Researcher: The histidine of the His-Pro-Asp motif is the signature of a J domain, and our target is the J domain of the DnaJ homolog dnj-2 from Caenorhabditis elegans. The binder is an antibody Fv.

Target: NCYDVLEVNREEFDKQKLAKAYRALARKHHPDRVKNKEEKLLAEERFRVIATAYETLKDDEAKTNYDYYL

Starting design: VH: QVQLQQSGPRLVRPSQTLSLTCAISGDSITNYLVSWNWIRQSPSRGLEWLGYTSYRSKWKNDYAVSVKSRITVNPDTSRNQFTLQLNSVTPEDTALYYCARFNPVDGLAYWGQGTLVTVSS VL: QSALTQPASVSGSPGQSITISCTGTSSNIGDDGVVSWYQQHPDKAPKVLLYYDNKRLSGVSSRFSGSKSGNTASLTISGLQAEDQADYHCSSEEDDFRWVFGGGTKLTVL

Predicted complex (target, then binder):
Amino acid sequence: NCYDVLEVNREEFDKQKLAKAYRALARKHHPDRVKNKEEKLLAEERFRVIATAYETLKDDEAKTNYDYYL
Amino acid sequence: QVQLQQSGPRLVRPSQTLSLTCAISGDSITNYLVSWNWIRQSPSRGLEWLGYTSYRSKWKNDYAVSVKSRITVNPDTSRNQFTLQLNSVTPEDTALYYCARFNPVDGLAYWGQGTLVTVSS
Amino acid sequence: QSALTQPASVSGSPGQSITISCTGTSSNIGDDGVVSWYQQHPDKAPKVLLYYDNKRLSGVSSRFSGSKSGNTASLTISGLQAEDQADYHCSSEEDDFRWVFGGGTKLTVL
């Protein structure tokens, strides 16, 4: 789920902690850090998962809806 | 190879809307790895980040608190460009405006050439 | 007015080392906010020298180095050269993806 992807605690959710978690993961897994073509494709997919999880939890309405079905 | 080319008027009257365009070459505005930013510079305020637009499955914007009520940054995928609209300008909005690309691995490494906008009667 | 405080000016002689400070708050630099440093020559857009506190971008001389402690980041320029004469800016992340800049420092090489 999005909380697991971003390695953040749902019960102690904090937008500032969310932002820091996202930036750390984005820098670590950014496709531009990878030279091998096959590894770059995998990094692109992981980056998309991380970015999508972030956008889901950052937006109050999206997060409320996501949490409802979680 | 990424280049950002700015255009827009140099003079805007108080209370009107300041509108600037940043055209992108060497990259796509839908590049989900980056964000597209506006920054301005004035003697009294120095460099000041204004806001960005980015595409990650959908368009997302964020803006500096100081201008949030007046600013809009709009992407235009058909022209591979993005615009700044700043409403209800005053002379304090007089500044040199830049667009810039942010990438988490190298920061704000690509800047437009700058557009000096004067807000005056 | 600027969220980050930089000295208005610094000067040094060719060959010397100088340090430019950038002081923020517990909401930005002090909260592990990513610090960047920019060099700006007259009539030019800023050029990123350091990103992520001390990571030099490709093509940036090793004479430029960065450090960060508490609420303060520092740019050190060793072996000053005439071409280093420029304005230097710092930036930091704030909570919620906002960026703040310092007021800028004019470096004069005498």
């Amino acid at each position: 789920n999005c909380y697991d992807v971003l390695e953040v605690n749902r019960e102690e959710f904090d937008k500032q902690k969310l932002a820091k978690a996202y930036r750390a993961l984005a820098r670590k897994h950014h496709p531009d850090r990878v030279k091998n073509k096959e590894e770059k494709l995998l990094a692109e997919e992981r980056f998309r998962v991380i970015a999508t999880a972030y956008e889901t939890l950052k937006d109050d309405e999206a997060k409320t809806n996501y949490d409802y079905y979680l | 190879q990424v280049q950002l080319q700015q255009s827009g008027p140099r003079l805007v009257r108080p209370s009107q809307t300041l509108s600037l365009t940043c055209a992108i070459s060497g990259d796509s505005i839908t590049n989900y790895l980056v964000s597209w930013n506006w920054i301005r510079q004035s003697p009294s305020r120095g460099l000041e980040w204004l806001g960005y637009t980015s595409y990650r499955s959908k368009w997302k914007n964020d803006y500096a608190v100081s201008v949030k009520s007046r600013i809009t940054v709009n992407p235009d995928t058909s022209r591979n460009q993005f615009t700044l609209q700043l409403n209800s300008v005053t002379p304090e909005d007089t500044a040199l405006y830049y667009c810039a690309r942010f990438n988490p691995v190298d920061g704000l490494a690509y800047w437009g050439q700058g557009t000096l906008v004067t807000v005056s009667s | 007015q600027s969220a980050l405080t930089q000295p208005a000016s610094v000067s040094g002689s060719p060959g010397q080392s100088i340090t430019i400070s950038c002081t923020g708050t517990s909401s930005n630099i002090g909260d592990d906010g990513v610090v960047s440093w920019y060099q700006q020559h007259p009539d030019k857009a800023p050029k990123v020298l350091l990103y992520y506190d001390n990571k030099r971008l490709s093509g940036v001389s090793s004479r430029f180095s960065g450090s960060k402690s508490g609420n303060t980041a520092s740019l050190t320029i060793s072996g000053l050269q005439a071409e280093d004469q420029a304005d230097y800016h710092c930036s930091s992340e704030e909570d919620d993806f906002r960026w703040v800049f310092g007021g800028g420092t004019k470096l004069t090489v005498l």

Modeller: Every structure and outcome here is computed rather than measured, so a change in binding means a change in how favorably a model judges the interface. HC and LC mark the binder's heavy and light chains, each numbered sequentially rather than by an antibody scheme. Each step is made on the reference, the best design so far, and compared with it.

Researcher: The first step combines HC tyrosine 32 to arginine, LC glutamate 93 to aspartate and LC aspartate 96 to tyrosine. What do the original residues touch?

Modeller: The starting design has no reliable placement on the target, so their contacts are unknown. Computed binding goes down. The variant is also unplaced, which leaves the drop unexplained.

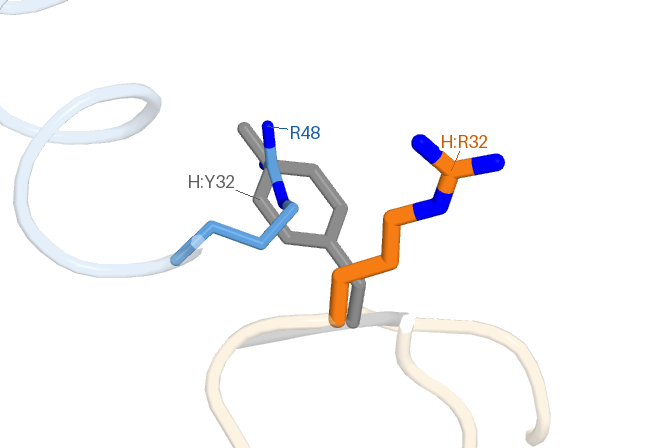
HC tyrosine 32 (gray) to arginine (orange) near target Arg48 (blue), with the old binder overlaid on the new pose. These views use one predicted model apiece and draw its polar contacts as dashes; the discussion ignores those that don't recur across predictions.

Researcher: What about HC arginine 56 to tryptophan?

Modeller: The arginine's partners are unknown, and computed binding stays about level. The large ring does not settle the binder into position.

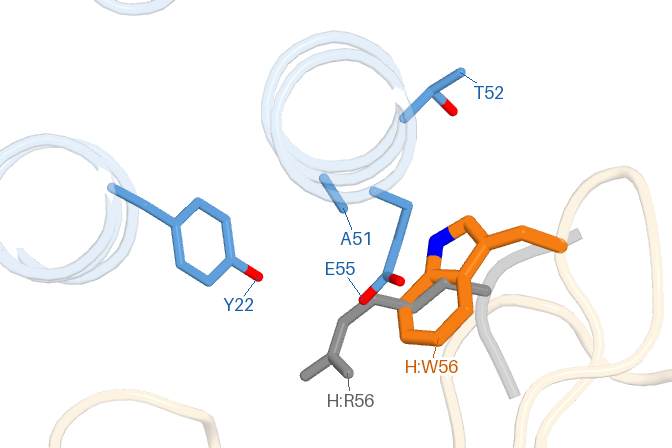
HC arginine 56 to tryptophan, with target Tyr22, Ala51, Thr52 and Glu55.

Researcher: And HC leucine 33 to asparagine, with LC aspartate 95 to glutamine and LC phenylalanine 97 to serine?

Modeller: Computed binding hardly moves. Neither the old side chains nor their neutral, polar replacements have contacts we can trust.

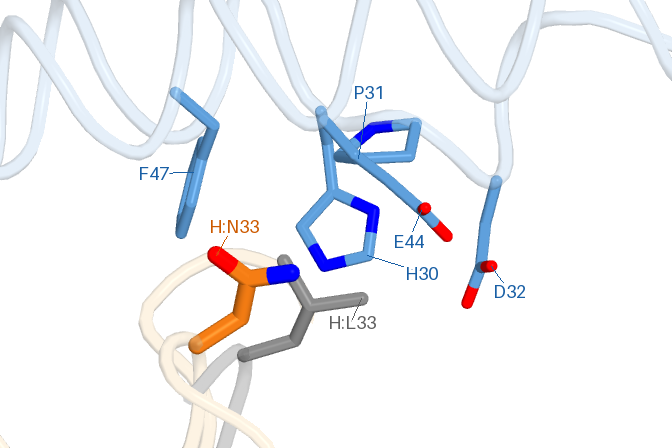
HC leucine 33 to asparagine, with target His30, Pro31, Asp32 and Phe47.

Researcher: How does LC aspartate 95 to threonine fare?

Modeller: The aspartate has no assignable partner, and computed binding is essentially unchanged. Threonine does rest against target Gln16 and Ala19, but that contact brings no clear advantage.

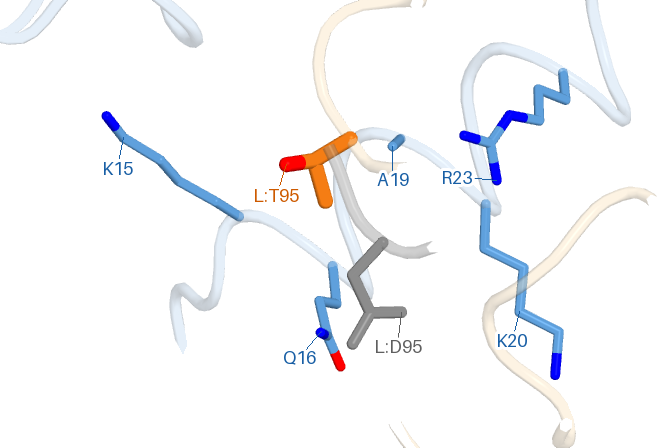
LC aspartate 95 to threonine, with target Lys15, Gln16 and Ala19.

Researcher: Next is HC asparagine 103 to tyrosine, with LC aspartate 95 to histidine and LC phenylalanine 97 to aspartate.

Modeller: That sends computed binding down. With three mutations and no dependable geometry before or after, the cause stays open.

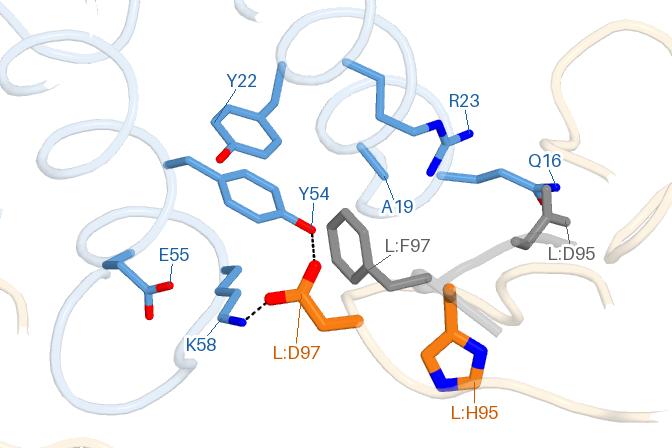
LC phenylalanine 97 to aspartate and LC aspartate 95 to histidine, with target Gln16, Ala19, Tyr22 and Tyr54.

Researcher: What happens with LC aspartate 95 to glycine?

Modeller: Computed binding holds steady. Removing the acidic side chain leaves the placement as uncertain as before.

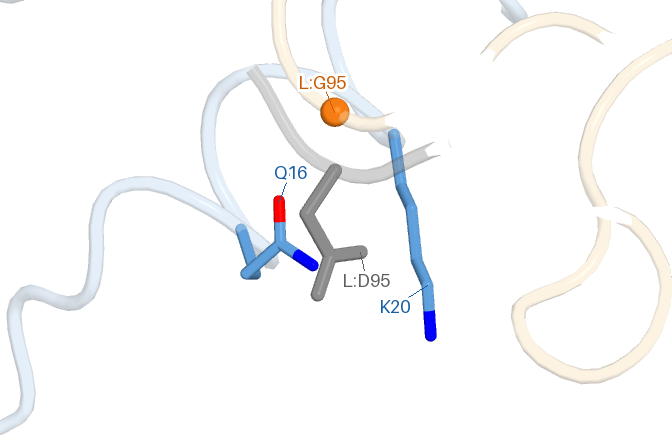
LC aspartate 95 to glycine, with target Gln16 and Lys20.

Researcher: Take HC valine 105 to threonine, LC aspartate 31 to asparagine and LC phenylalanine 97 to tyrosine together.

Modeller: The old contacts are unknown, and computed binding comes out much the same. HC Thr105 lies against target His30. LC Asn31 meets target Gln16 and Lys20, with a backbone hydrogen bond to Arg23, while LC Tyr97 touches and hydrogen-bonds to target Tyr22. These plausible contacts don't explain the flat result.

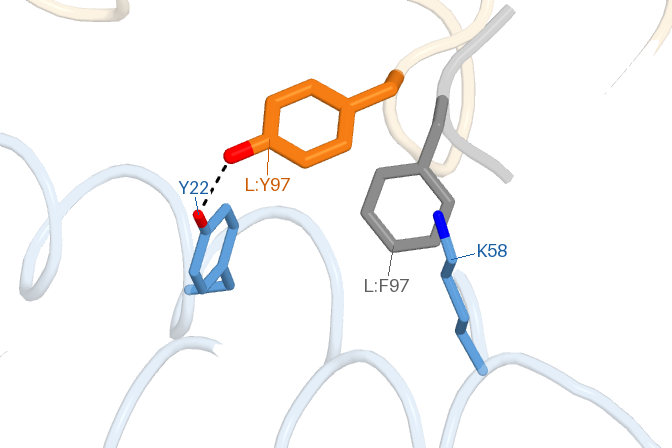
LC phenylalanine 97 to tyrosine near target Tyr22 and Lys58, with the old binder overlaid on the new pose.

Researcher: And LC phenylalanine 97 to lysine alone?

Modeller: Computed binding goes down. Neither version is reliably placed, so I can only infer that a flexible, positive side chain suits this position less than the ring.

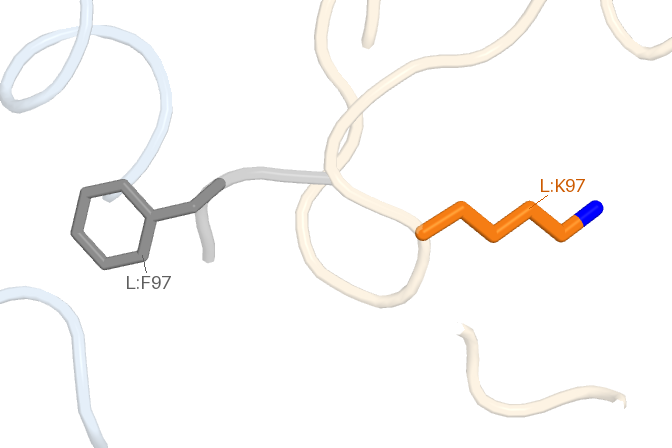
LC phenylalanine 97 to lysine, with the old binder overlaid on the new pose and no target residue near enough to draw.

Researcher: What about three LC mutations: valine 34 to tryptophan, aspartate 96 to glutamine and phenylalanine 97 to glutamine?

Modeller: There is no real shift in computed binding. The placement remains unresolved, and opposing effects could be hidden in the combination.

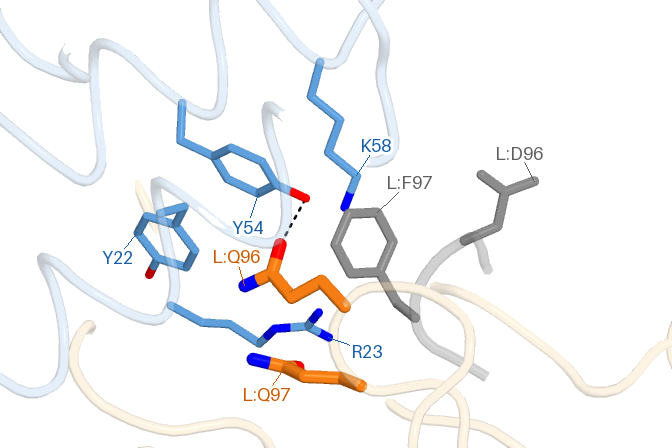
LC aspartate 96 and phenylalanine 97 each to glutamine near target Tyr22, Arg23, Tyr54 and Lys58, with the old binder overlaid on the new pose.

Researcher: Then HC tyrosine 32 to tryptophan, with LC phenylalanine 97 to valine and LC arginine 98 to aspartate?

Modeller: With those, computed binding goes down. There are no trustworthy contacts, old or new, to say why.

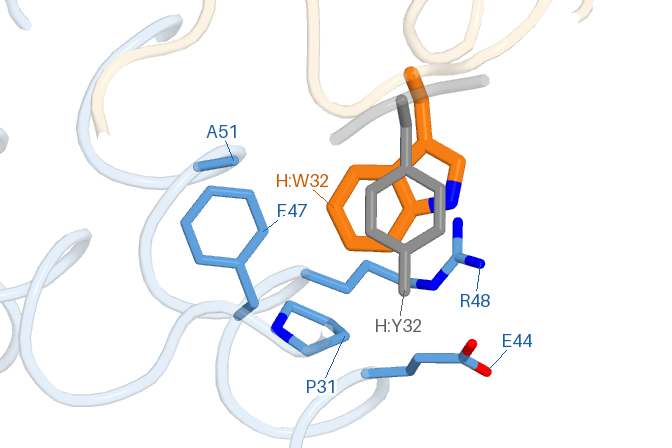
HC tyrosine 32 to tryptophan, with target Glu44, Phe47, Arg48 and Ala51.

Researcher: What does LC glutamate 93 to tyrosine do?

Modeller: The glutamate's contacts are undefined here, and computed binding stays put. Tyrosine lies against target Arg23, as aromatic rings often do with arginine, without evident benefit.

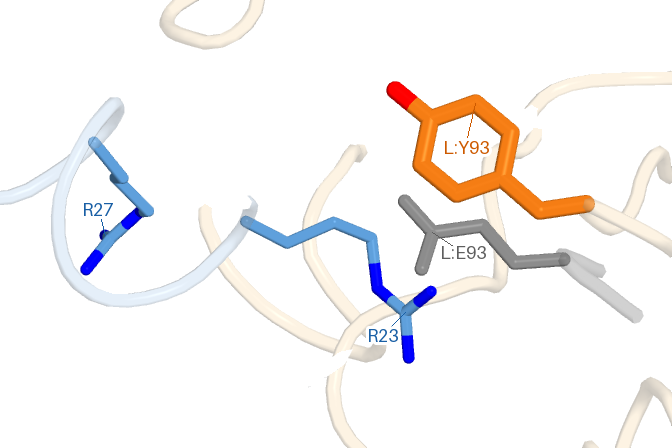
LC glutamate 93 to tyrosine, with target Arg23 and Arg27.

Researcher: And LC phenylalanine 97 to tryptophan?

Modeller: Computed binding is about the same, and neither ring can be located with confidence. The starting design is still the reference.

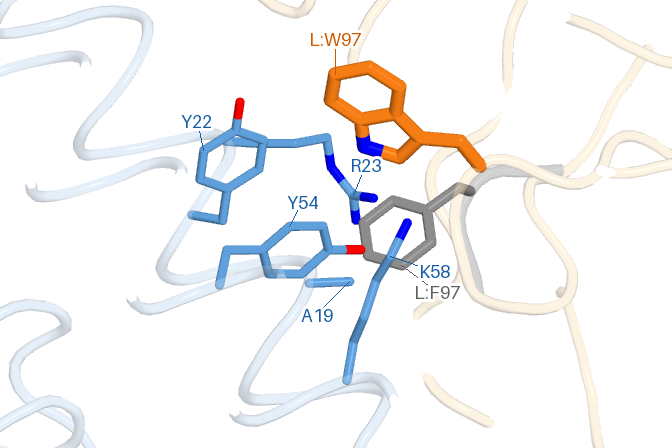
LC phenylalanine 97 to tryptophan, with target Tyr22, Arg23 and Tyr54.

Researcher: Next is HC proline 104 to leucine, with HC valine 105 to isoleucine and LC aspartate 95 to tyrosine.

Modeller: None of the old residues has a known partner. Computed binding goes up sharply, and this variant becomes the reference. HC Leu104 sits against target Ala26 and Phe47 and makes a backbone hydrogen bond to Arg27. HC Ile105 meets target His30 and Arg33, and LC Tyr95 covers target Gln16 and Ala19.

Larger nonpolar surfaces probably fit these patches better, and losing proline may let the third HC binding loop change shape. No single mutation can take the credit, though the threonine and glycine variants suggest that merely removing the charge at LC 95 is insufficient.

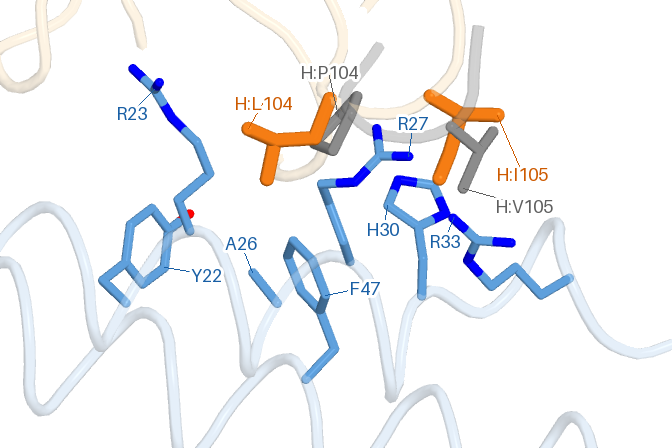
HC proline 104 to leucine and HC valine 105 to isoleucine, with target Ala26, Arg27, His30, Arg33 and Phe47.

Researcher: On that reference, what about HC arginine 56 to phenylalanine?

Modeller: The arginine leans on target Glu55. Replacing it takes computed binding up, and the mutation is kept. HC Phe56 contacts target Arg48, Ala51 and Thr52, so a flat ring probably suits the helix surface around that small alanine. Tryptophan made no difference earlier, perhaps because it is bulkier or because that binder lacked a settled position.

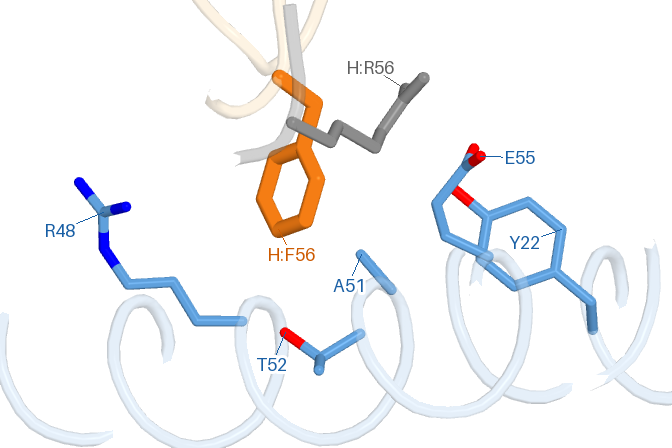
HC arginine 56 to phenylalanine, with target Arg48, Ala51, Thr52 and Glu55.

Researcher: Now take HC tyrosine 32 to histidine, LC aspartate 31 to threonine and LC valine 34 to tryptophan.

Modeller: In the reference, HC Tyr32 rests on target Phe47 and Arg48. LC Asp31 hydrogen-bonds to target Gln16 and forms a salt bridge with Lys20, and LC Val34 touches target Arg23. Computed binding goes down steeply, so the reference stands.

HC His32 retains only target Phe47, LC Thr31 keeps the hydrogen bond without the salt bridge, and LC Trp34 contacts target Ala19 instead. HC Leu104 trades target Ala26 and His30 for Tyr22, and LC Tyr95 loses target Gln16. New hydrogen bonds from LC Gly33 and LC Tyr51 to target Arg23 apparently fail to compensate. The smaller ring, the lost charge and the added bulk could each contribute.

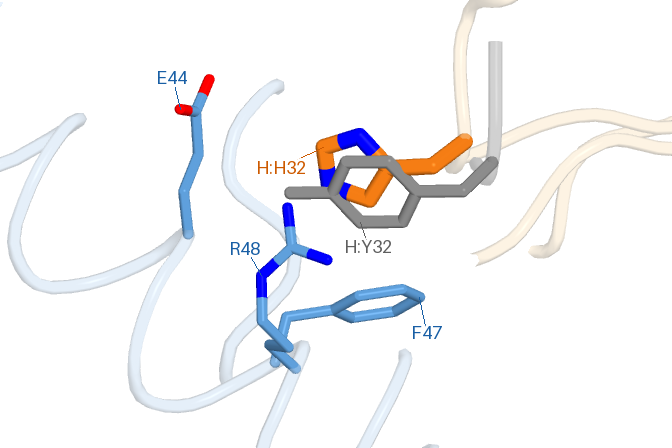
HC tyrosine 32 to histidine, with target Glu44, Phe47 and Arg48.

Researcher: How does HC serine 54 to tyrosine fare?

Modeller: The serine makes no consistent contact with the target. Computed binding goes up, and the mutation joins the reference. HC Tyr54 lies against target Glu55 and hydrogen-bonds to both Glu55 and Lys58, probably because the ring carries its hydroxyl across a gap serine cannot span.

Other shifts may matter too. HC Tyr32 gains contact with target Ala51 and hydrogen bonds to the backbone of Glu44 and Arg48. HC Lys60 is no longer close to the like charge of target Lys58, while HC Leu104 loses its backbone bond to target Arg27 and its contact with His30.

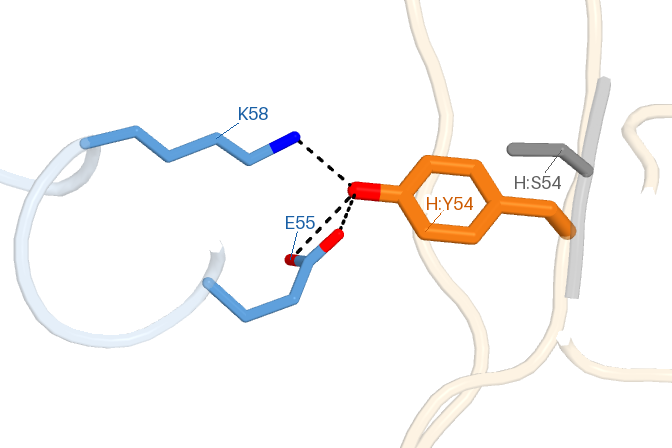
HC serine 54 to tyrosine, with target Glu55 and Lys58.

Researcher: And LC phenylalanine 97 to glutamine alone?

Modeller: That ring sits among target Tyr22, Arg23 and Tyr54. Without it computed binding goes down, so phenylalanine stays. Glutamine finds no lasting partner, LC Glu93 and LC Glu94 lose their bonds to target Arg23, and LC Tyr95 leaves target Ala19. LC Asp96 gains bonds to target Tyr54 and Lys58, and LC Asp32 a backbone bond to target Arg23, but these seem insufficient.

The ring likely both fills this patch and steadies its loop. Earlier combinations with glutamine or serine here may have been neutral because the starting design had little interface to lose.

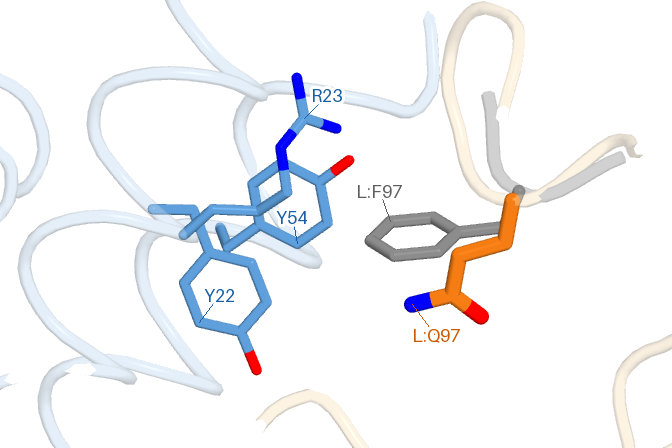
LC phenylalanine 97 to glutamine, with target Tyr22, Arg23 and Tyr54.

Researcher: Which design ranks highest overall?

Modeller: The one carrying HC Tyr54, HC Phe56, HC Leu104, HC Ile105 and LC Tyr95. Its computed binding is far above the starting design's, and its interface is predicted with confidence.

Final design: VH: QVQLQQSGPRLVRPSQTLSLTCAISGDSITNYLVSWNWIRQSPSRGLEWLGYTYYFSKWKNDYAVSVKSRITVNPDTSRNQFTLQLNSVTPEDTALYYCARFNLIDGLAYWGQGTLVTVSS VL: QSALTQPASVSGSPGQSITISCTGTSSNIGDDGVVSWYQQHPDKAPKVLLYYDNKRLSGVSSRFSGSKSGNTASLTISGLQAEDQADYHCSSEEYDFRWVFGGGTKLTVL

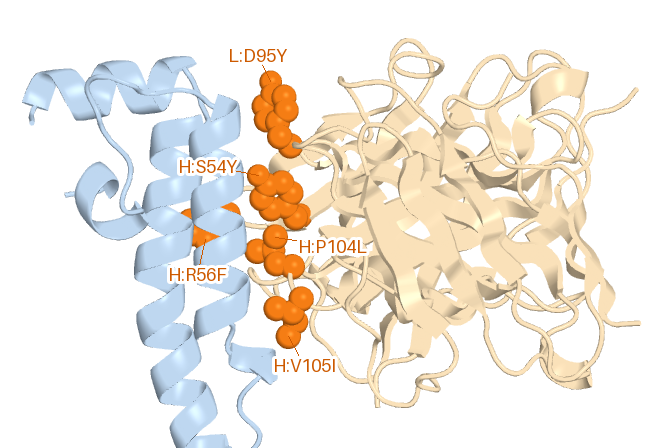
The whole final complex, with the target pale blue, the binder pale orange and side chains that differ from the start as orange spheres.

Researcher: So what does this target want from a binder?

Modeller: The predictions favor nonpolar and aromatic side chains across its helices, supported by polar bonds. They favor leucine at HC 104 against target Tyr22 and Ala26, isoleucine at HC 105 against target His30 and Asp32, and tyrosine at LC 95 over target Lys15, Gln16 and Ala19, though only as a tested group. HC Leu33 and HC Asn103 also contact the target's His-Pro-Asp motif.

Single mutations give clearer support for phenylalanine at HC 56 over target Ala51 and Thr52, tyrosine at HC 54 reaching target Glu55 and Lys58, and phenylalanine at LC 97 against target Tyr22, Arg23 and Tyr54. The best model also keeps HC Tyr32 on target Phe47 and Arg48, and pairs LC Glu93 with target Arg23.

The predictions argue against lysine or glutamine at LC 97, and against shrinking HC Tyr32 while neutralizing LC Asp31 and enlarging LC Val34. In these models, new polar bonds do not make up for disrupting the established packing and salt bridges.